The target is an isochorismatase-like domain-containing protein from Candidatus Methanomassiliicoccus intestinalis, with the sequence: MIDIPDKNERKLALVVVDVQKKFSVDVPFERQIENINRAARMFREADRPVIFVKYLGNSHGHPDMGPEGDEYFEGIVTDSSDITVYKRHMNSFRETELADVIKKSGCDNILIAGMITQYCVMSTYFAAFDNGLIPFLMEDAIISNDEKMNTAAEQLCKTYNFEEVKENLEKVKI

The starting binder is a nanobody, with the sequence: QVQLQESGGGLVQAGGSLRLSCAASGSTISNGIVGWYRQAPGKQREFVAISFDEFQYYAGSVKGRFTISRDNAKNTVYLQMNSLEPEDTAVYYCNVIINKRDYWGQGTQVTVSA

Folding the sequences together gives this model.
């Protein structure tokens, strides 16, 4: 059983993984996109880091869509205050500045959303421990072509719902 | 009642190998999330390996040396541990999540001597 810090000590940063057109799946995910945008808006309003991880590597056998495939889904709302980290592996920490960006922002815990649940999301979740960070998943903000993967991830991992996010952003100071 | 029985621990010299087994009874593990955790003296329990469906996740410290697997017909989870190091010395626990319920074995001691 992995120890996690007291709720009142979790200096959360939001990490949104791979919400890019080339990873689109054949199941509806508009609700998850809306939840990602809502979480990002809440973090921005609280002056907390919002970090988008953008995959530029070769993964999952996806056909080459050219540069347009690297773009975020049109429903994703970004802001000039957002941080972008580029990666070429499933593990968002591998050969990137992600851990440094989080720590320099004064955060020690991360809230993860994005896609694809069983690939980059879970790989990033478990890699956080190796980087001295404690990860959580944002409820109903992870995307997979297979819903049982979302269910399994939320059973295995620690999660936040929006009420818990609101409490954290109001009570925990960076 | 789901029960987990671990075996295969023991004393081994550095560089050696061990295979841990975890036999489950009371329910099938076929659709379960299975895993191994470990706790060294004076340290907190840490994640070692987890498997669900065709996917496996490993702690960085064991990746490339340890392999989680399962045999659904035998209702058993395995951890193959190669190239063992003294830092791998710990009590190893089998974990299974079935139908939102979390089950743990009693643990098996692995001791790696220099």
């Amino acid at each position: 059983m992995i120890d996690i810090p007291d709720k009142n000590e979790r200096k959360l940063a939001l990490v949104v993984v791979d919400v890019q057109k080339k990873f689109s799946v054949d199941v509806p995910f508009e609700r998850q996109i809306e939840n990602i945008n809502r979480a990002a808006r809440m973090f921005r309003e609280a002056d907390r880091p919002v970090i988008f991880v953008k995959y530029l590597g070769n993964s999952h056998g996806h056909p080459d869509m050219g540069p347009e495939g690297d773009e975020y889904f049109e429903g994703i709302v970004t802001d000039s205050s957002d941080i972008t980290v580029y990666k070429r592996h499933m593990n968002s920490f591998r050969e990137t500045e992600l851990a440094d960006v989080i720590k320099k922002s004064g955060c020690d815990n991360i809230l993860i959303a994005g896609m694809i649940t069983q690939y980059c999301v879970m790989s990033t979740y478990f890699a956080a421990f190796d980087n001295g960070l404690i990860p959580f998943l944002m409820e109903d903000a992870i995307i997979s072509n297979d819903e049982k993967m979302n269910t399994a991830a939320e059973q295995l991992c620690k999660t936040y719902n929006f009420e818990e996010v609101k409490e954290n952003l109001e009570k925990v100071k960076i | 009642q789901v029960q987990l029985q671990e075996s295969g621990g023991g004393l081994v010299q550095a560089g050696g190998s061990l295979r841990l087994s975890c036999a489950a009874s009371g329910s099938t593990i076929s659709n379960g999330i299975v895993g191994w955790y470990r706790q060294a003296p004076g340290k907190q329990r840490e994640f070692v390996a987890i498997s669900f469906d065709e996917f496996q996740y490993y702690a960085g410290s064991v990746k490339g040396r340890f392999t989680i697997s399962r045999d659904n017909a035998k209702n058993t989870v395995y951890l193959q541990m190669n190239s063992l190091e003294p830092e791998d010395t710990a009590v190893y626990y089998c974990n299974v999540i079935i139908n939102k319920r979390d089950y743990w074995g009693q643990g098996t001691q692995v001791t790696v001597s220099a």

The site comprises the target's N-terminal loop, Met1 to Asp6, and helical surfaces within Gln118 to Asp130 and Lys148 to Leu156. Numbering is sequential along each chain. All structures and effects on binding are computed, and none has been tested experimentally. Each mutant is built from and compared with the reference, the best design so far.

The first mutant changes Ile97 to Thr in CDR3, where the isoleucine rests against target Leu156. With this substitution, the complex is predicted to be much less stable. No reliable binding arrangement emerges, possibly because the shorter, more polar threonine covers the leucine poorly.

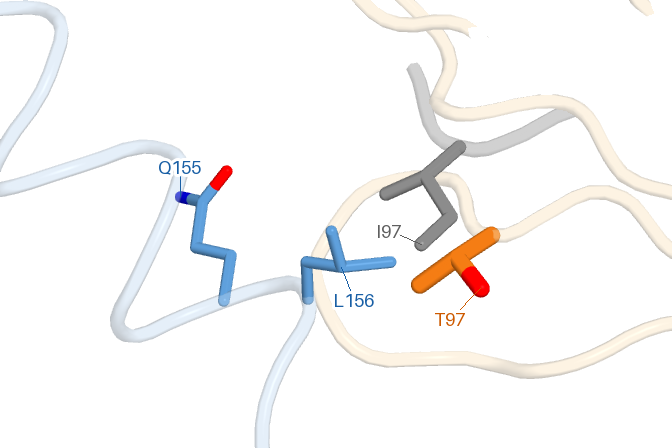
Ile97 to Thr near target Gln155 and Leu156, with the old side chain in gray, the new in orange and target residues in blue. In every panel, a dashed line is a polar contact in that particular model; the text counts only contacts that most of the models share.

Phe55 to Trp alters a CDR2 residue that contacts target Gln118, Tyr119 and Met149. For this binder, the substitution is expected to hinder binding. The mutant's placement is uncertain, and the larger indole ring may be hard to accommodate.

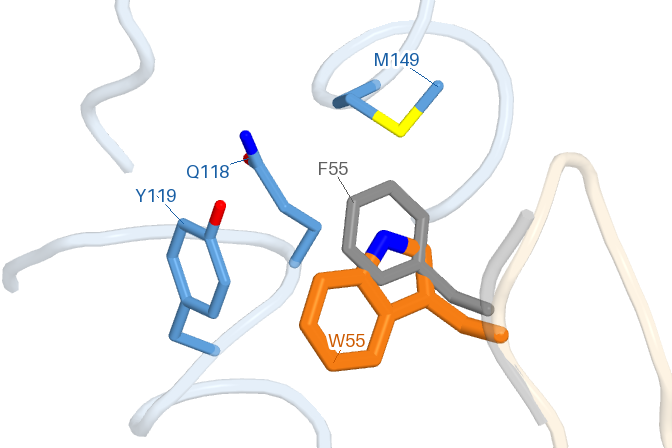
Phe55 to Trp near target Gln118, Tyr119 and Met149.

The next mutant combines Ile33 to Leu in CDR1 with Asp53 to Leu and Tyr57 to Glu in CDR2. Ile33 touches target Ala152 and Leu156, while Asp53 forms a salt bridge with Lys148 and touches Met149. Tyr57 hydrogen-bonds to the target's Gln118 backbone and lies against Met122 and Phe126. The predicted effect on binding is strongly unfavorable. No dependable complex results. Placing a charge against nonpolar residues at position 57 may be costly, but the three effects cannot be separated.

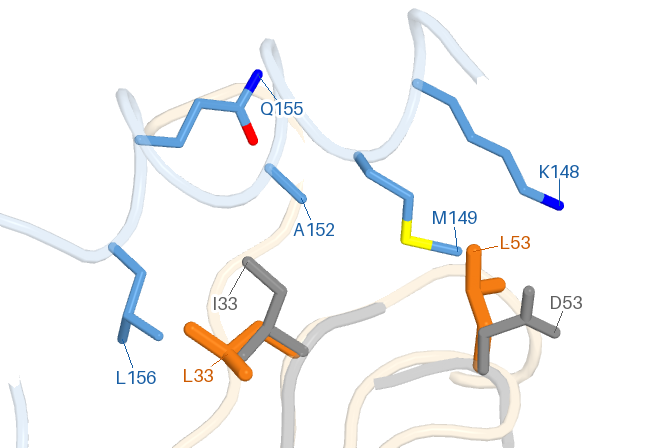
Ile33 to Leu and Asp53 to Leu, overlaid on the reference pose, near target Lys148, Met149, Ala152, Gln155 and Leu156.

Ala59 to Arg replaces a CDR2 residue that only grazes target Asp130. The mutant is classified computationally as affinity-enhancing and becomes the reference. Arg59 lightly brushes target Phe129 and Asp130, and binder Phe47 gains contact with Phe129. The added packing and a positive charge near the aspartate may both help, although no salt bridge appears.

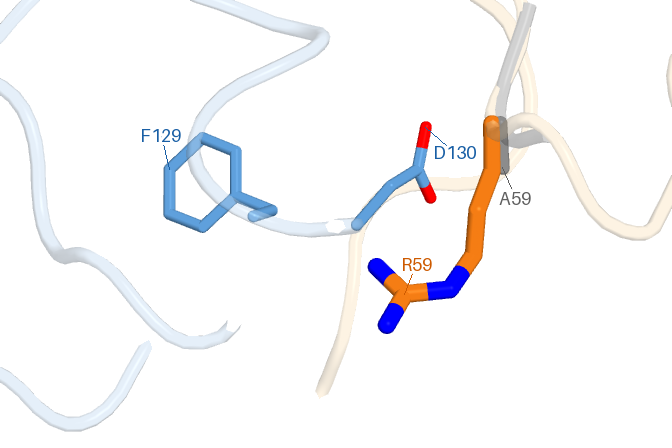
Ala59 to Arg near target Phe129 and Asp130.

Lys100 to Glu reverses the charge of a CDR3 residue lying against target Gln155. It would seem from the models that this leaves affinity higher, and Glu100 is carried forward. The Gln155 contact persists. Elsewhere, framework Arg45 leaves target Met1 for a salt bridge with Asp3, and framework Gln44 shifts from Asp3 to Pro5. That bridge may contribute, though its link to the substitution is unclear.

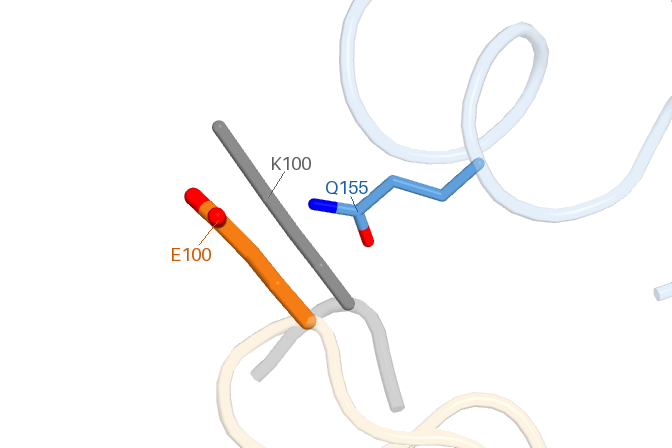
Lys100 to Glu beside target Gln155.

Phe52 to Met in CDR2 is combined with Glu100 to Asn and Asp102 to Pro in CDR3. Phe52 covers target Met149 and Ala152, Glu100 touches Gln155, and Asp102 hydrogen-bonds to the Met1 backbone. If the binder acquires all three, the complex is expected to be far less stable. The mutant cannot be placed with confidence. Loss of the aromatic ring, loss of the hydrogen bond or a proline-constrained loop could each be responsible.

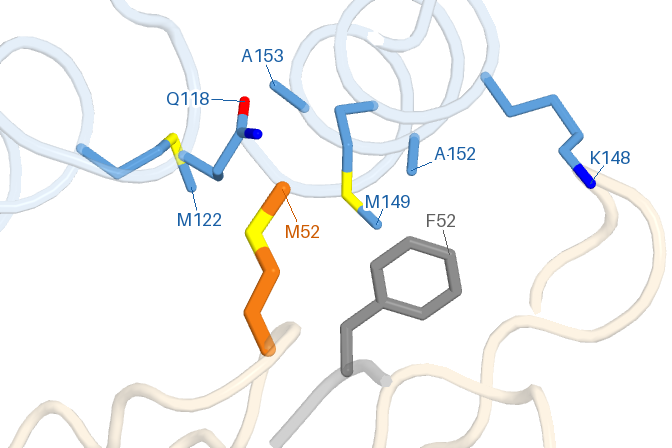
Phe52 to Met near target Gln118, Met122, Lys148, Met149, Ala152 and Ala153.

Asp53 to Phe replaces the aspartate that pairs with target Lys148, touches Met149 and sits close to the like-charged Asp146. For this binder, the substitution is predicted to hinder binding. Phe53 lies against target Lys148, Met149 and Ala152, and binder Phe52 reaches Met122. However, the Lys148 salt bridge is lost, as is that between binder Arg45 and target Asp3. In this background, the added packing apparently does not repay those losses.

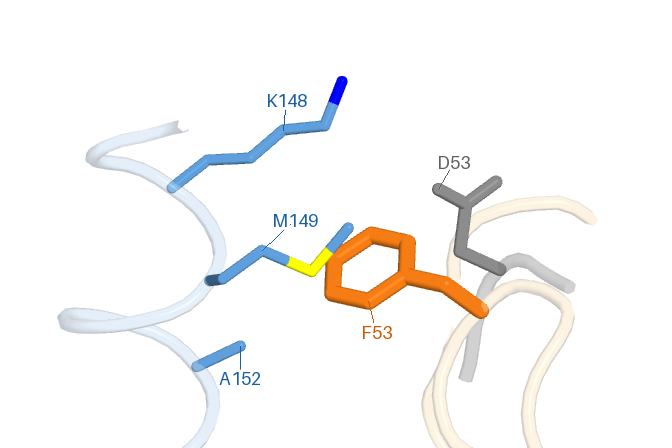
Asp53 to Phe near target Lys148, Met149 and Ala152.

Arg101 to Lys alters a CDR3 residue with no persistent target contact. The computed effect on binding is essentially null, and the reference keeps Arg101. Lysine preserves the charge and also stays clear of the target, which probably explains the tolerance.

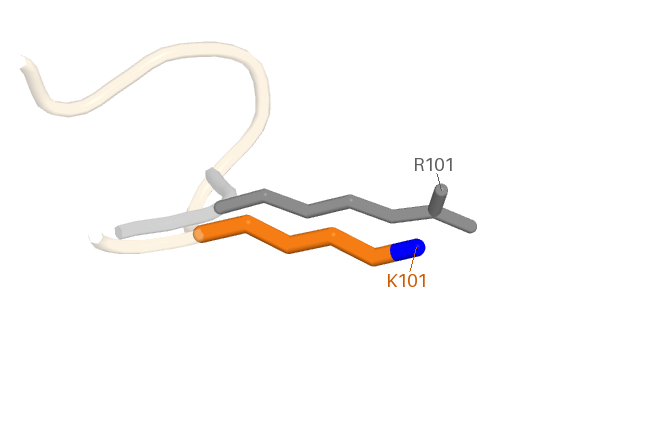
Arg101 to Lys, with no target residue close enough to be drawn.

Ile97 to Val removes a single carbon from the CDR3 side chain touching target Leu156. The mutant is predicted to be strongly affinity-reducing. Val97 makes no lasting contact, and binder Phe47 and Ile50 lose their hold on target Ile2. Since valine is nonpolar yet fares poorly like the similarly sized threonine, reach appears to matter here.

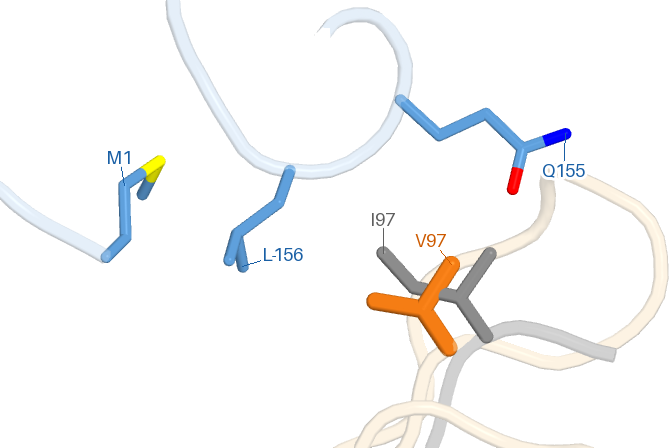
Ile97 to Val near target Met1, Gln155 and Leu156.

Phe52 to Tyr adds a hydroxyl to the CDR2 ring covering target Met149 and Ala152. Modeled affinity would seem to be much lower. No well-defined complex is obtained, suggesting that this nonpolar patch lacks either room or a hydrogen-bond partner for the hydroxyl.

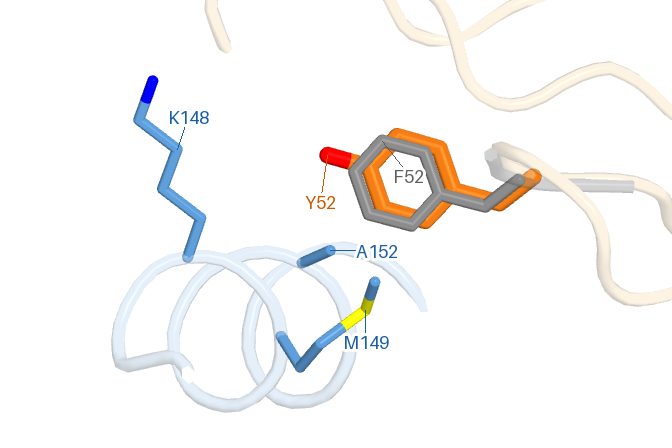
Phe52 to Tyr near target Lys148, Met149 and Ala152.

Ile50 to Pro changes a CDR2 residue that contacts target Ile2, Phe126 and Leu156. Assuming the binder acquires this proline, the predicted complex is much less stable. Its position on the target is unresolved. Proline has less reach and no backbone NH, so it may both weaken the packing and distort the strand.

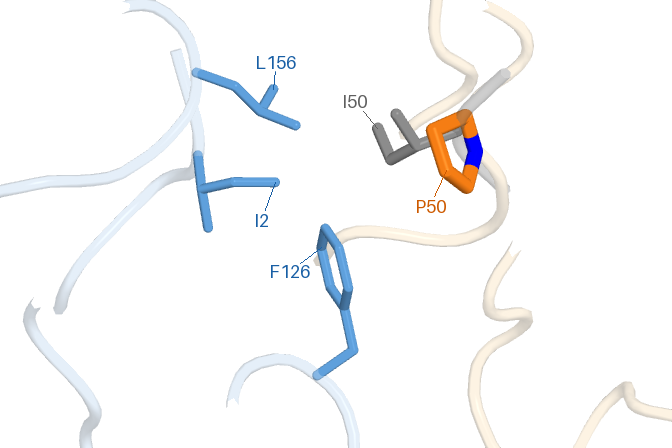
Ile50 to Pro, overlaid on the reference pose, near target Ile2, Phe126 and Leu156.

Ile50 to Phe offers an aromatic ring to the same target residues. This substitution is expected to hinder binding. Phe50 retains all these partners. Framework Tyr37 gains a hydrogen bond to the target's Met1 backbone and contact with Asp3, and binder Phe52 reaches Lys148, while Arg45 loses its packing against Asp3. The contacts do not explain the decline, though the ring may fit less comfortably than isoleucine.

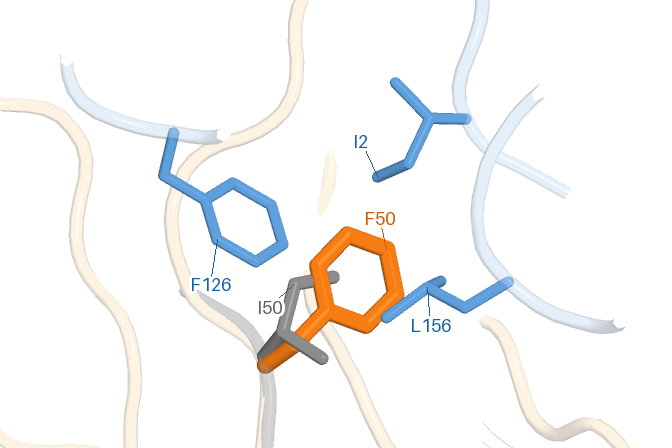
Ile50 to Phe near target Ile2, Phe126 and Leu156.

Tyr57 to Asn replaces the CDR2 residue that hydrogen-bonds to the target's Gln118 backbone and lies against Met122 and Phe126. The predicted effect is strongly unfavorable. No trustworthy arrangement is found. Asparagine can form hydrogen bonds, but it is probably too short to reach this backbone and, like glutamate, lacks a ring to cover the nonpolar surface.

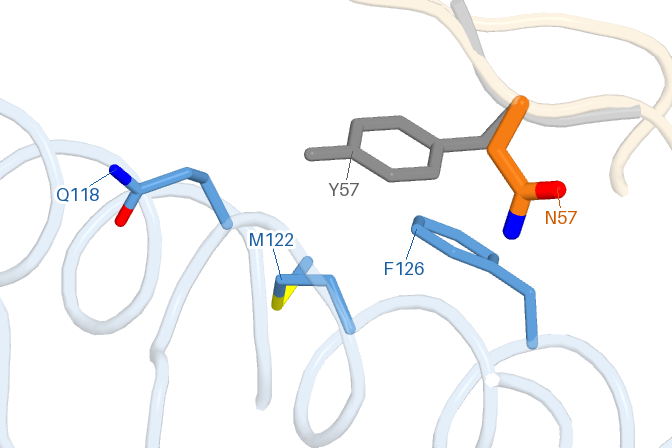
Tyr57 to Asn, overlaid on the reference pose, near target Gln118, Met122 and Phe126.

Another mutant combines Ser30 to Glu in CDR1 with Asp53 to Phe and Phe55 to Leu in CDR2. Ser30 has no regular partner, Asp53 pairs with target Lys148 near Asp146 and Met149, and Phe55 contacts Gln118, Tyr119 and Met149. The computed classification is affinity-enhancing, and all three substitutions enter the reference. Glu30 makes no sustained contact, Phe53 covers target Met149 and Ala152, and Leu55 keeps Gln118 and Tyr119 but releases Met149. Binder Phe52 extends its contacts to target Met122, Ala153 and Leu156, while Phe47 loses Ile2. Because Phe53 alone was predicted to hinder binding, the smaller Leu55 may be giving the neighboring rings room to settle, although a contribution from Glu30 cannot be excluded.

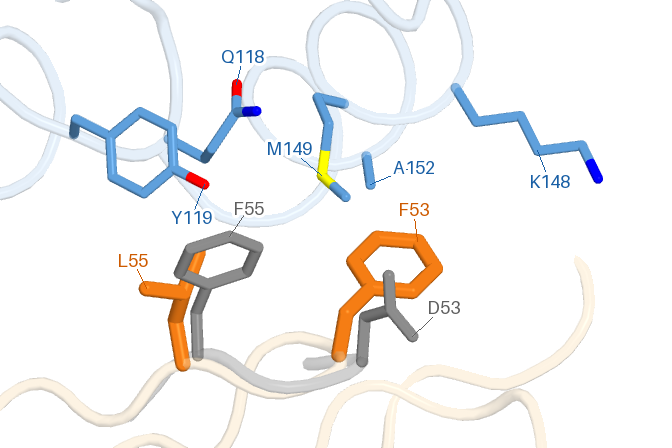
Phe55 to Leu and Asp53 to Phe near target Gln118, Tyr119, Lys148, Met149 and Ala152.

Arg59 to Trp in CDR2 is combined with Asn95 to Ile and Asp102 to Phe in CDR3. Arg59 skims target Phe129 and Asp130, Asn95 lightly touches Met1, and Asp102 lies against Met1 and hydrogen-bonds to its backbone. Together, these would seem to leave predicted affinity far lower. The binder adopts a different pose, with Trp59 against target Ile2 and Phe129, Ile95 against Leu156, and Phe102 against Ala152 and Leu156. The new nonpolar contacts apparently cannot replace the earlier fit, and no single substitution can be blamed.

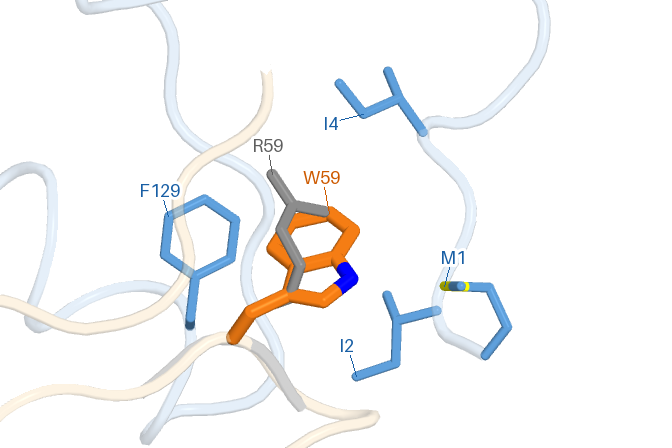
Arg59 to Trp near target Met1, Ile2, Ile4 and Phe129, with the reference binder overlaid on the new pose.

Asn99 to Ser shortens a CDR3 residue that has no consistent target contact. With serine here, the complex is predicted to be about as stable as before, and Asn99 is retained. Ser99 also makes no lasting contact, which probably accounts for the indifference.

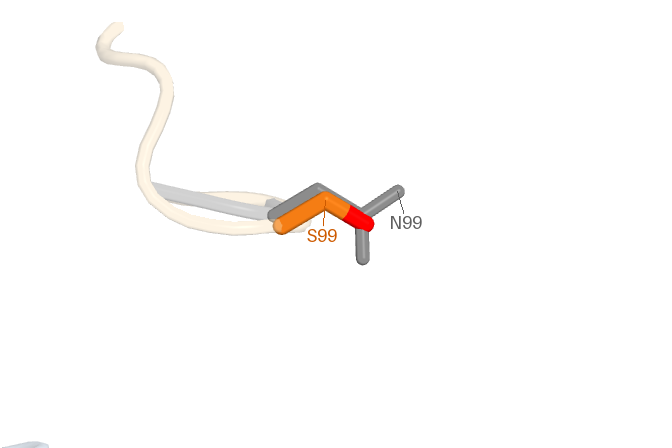
Asn99 to Ser, with no target residue close enough to be drawn.

The best design carries Ser30 to Glu, Asp53 to Phe, Phe55 to Leu, Ala59 to Arg and Lys100 to Glu. It is predicted to bind far better than the starting nanobody, through a confidently modeled interface. Its sequence is: QVQLQESGGGLVQAGGSLRLSCAASGSTIENGIVGWYRQAPGKQREFVAISFFELQYYRGSVKGRFTISRDNAKNTVYLQMNSLEPEDTAVYYCNVIINERDYWGQGTQVTVSA

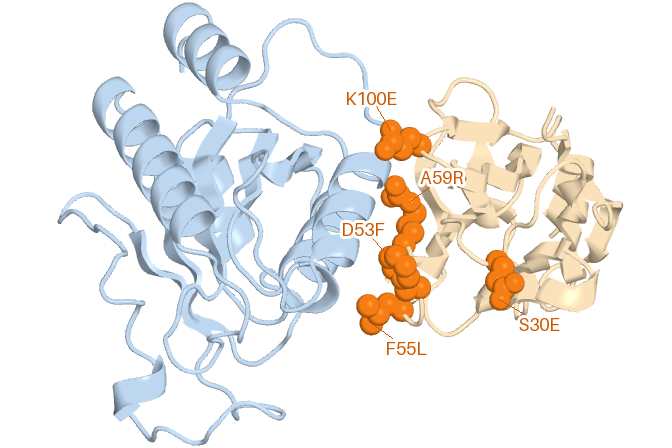
The final complex, with the target in pale blue, the binder in pale orange and side chains that differ from the start as orange spheres.

The predictions favor a closely fitted nonpolar core on the target's helices. Binder Ile50 and Ile97 supply branched side chains long enough to meet target Leu156, Phe52 supplies a plain aromatic ring over Met149 and Ala152, and Tyr57 combines ring packing with a hydrogen bond to the Gln118 backbone. Ile33 and Phe47 also contribute contacts, but neither is tested alone. Phe53 is favored only alongside Leu55 and Glu30.

Around this core, the predictions favor Arg59 near target Asp130 and Glu100 beside Gln155, while binder Arg45 and Asp102 make polar contacts with the target's N-terminal loop. Positions 99 and 101 tolerate conservative changes. The models argue against shortening Ile97 or Tyr57, adding a hydroxyl to Phe52, placing proline or phenylalanine at position 50, and enlarging position 55 to tryptophan.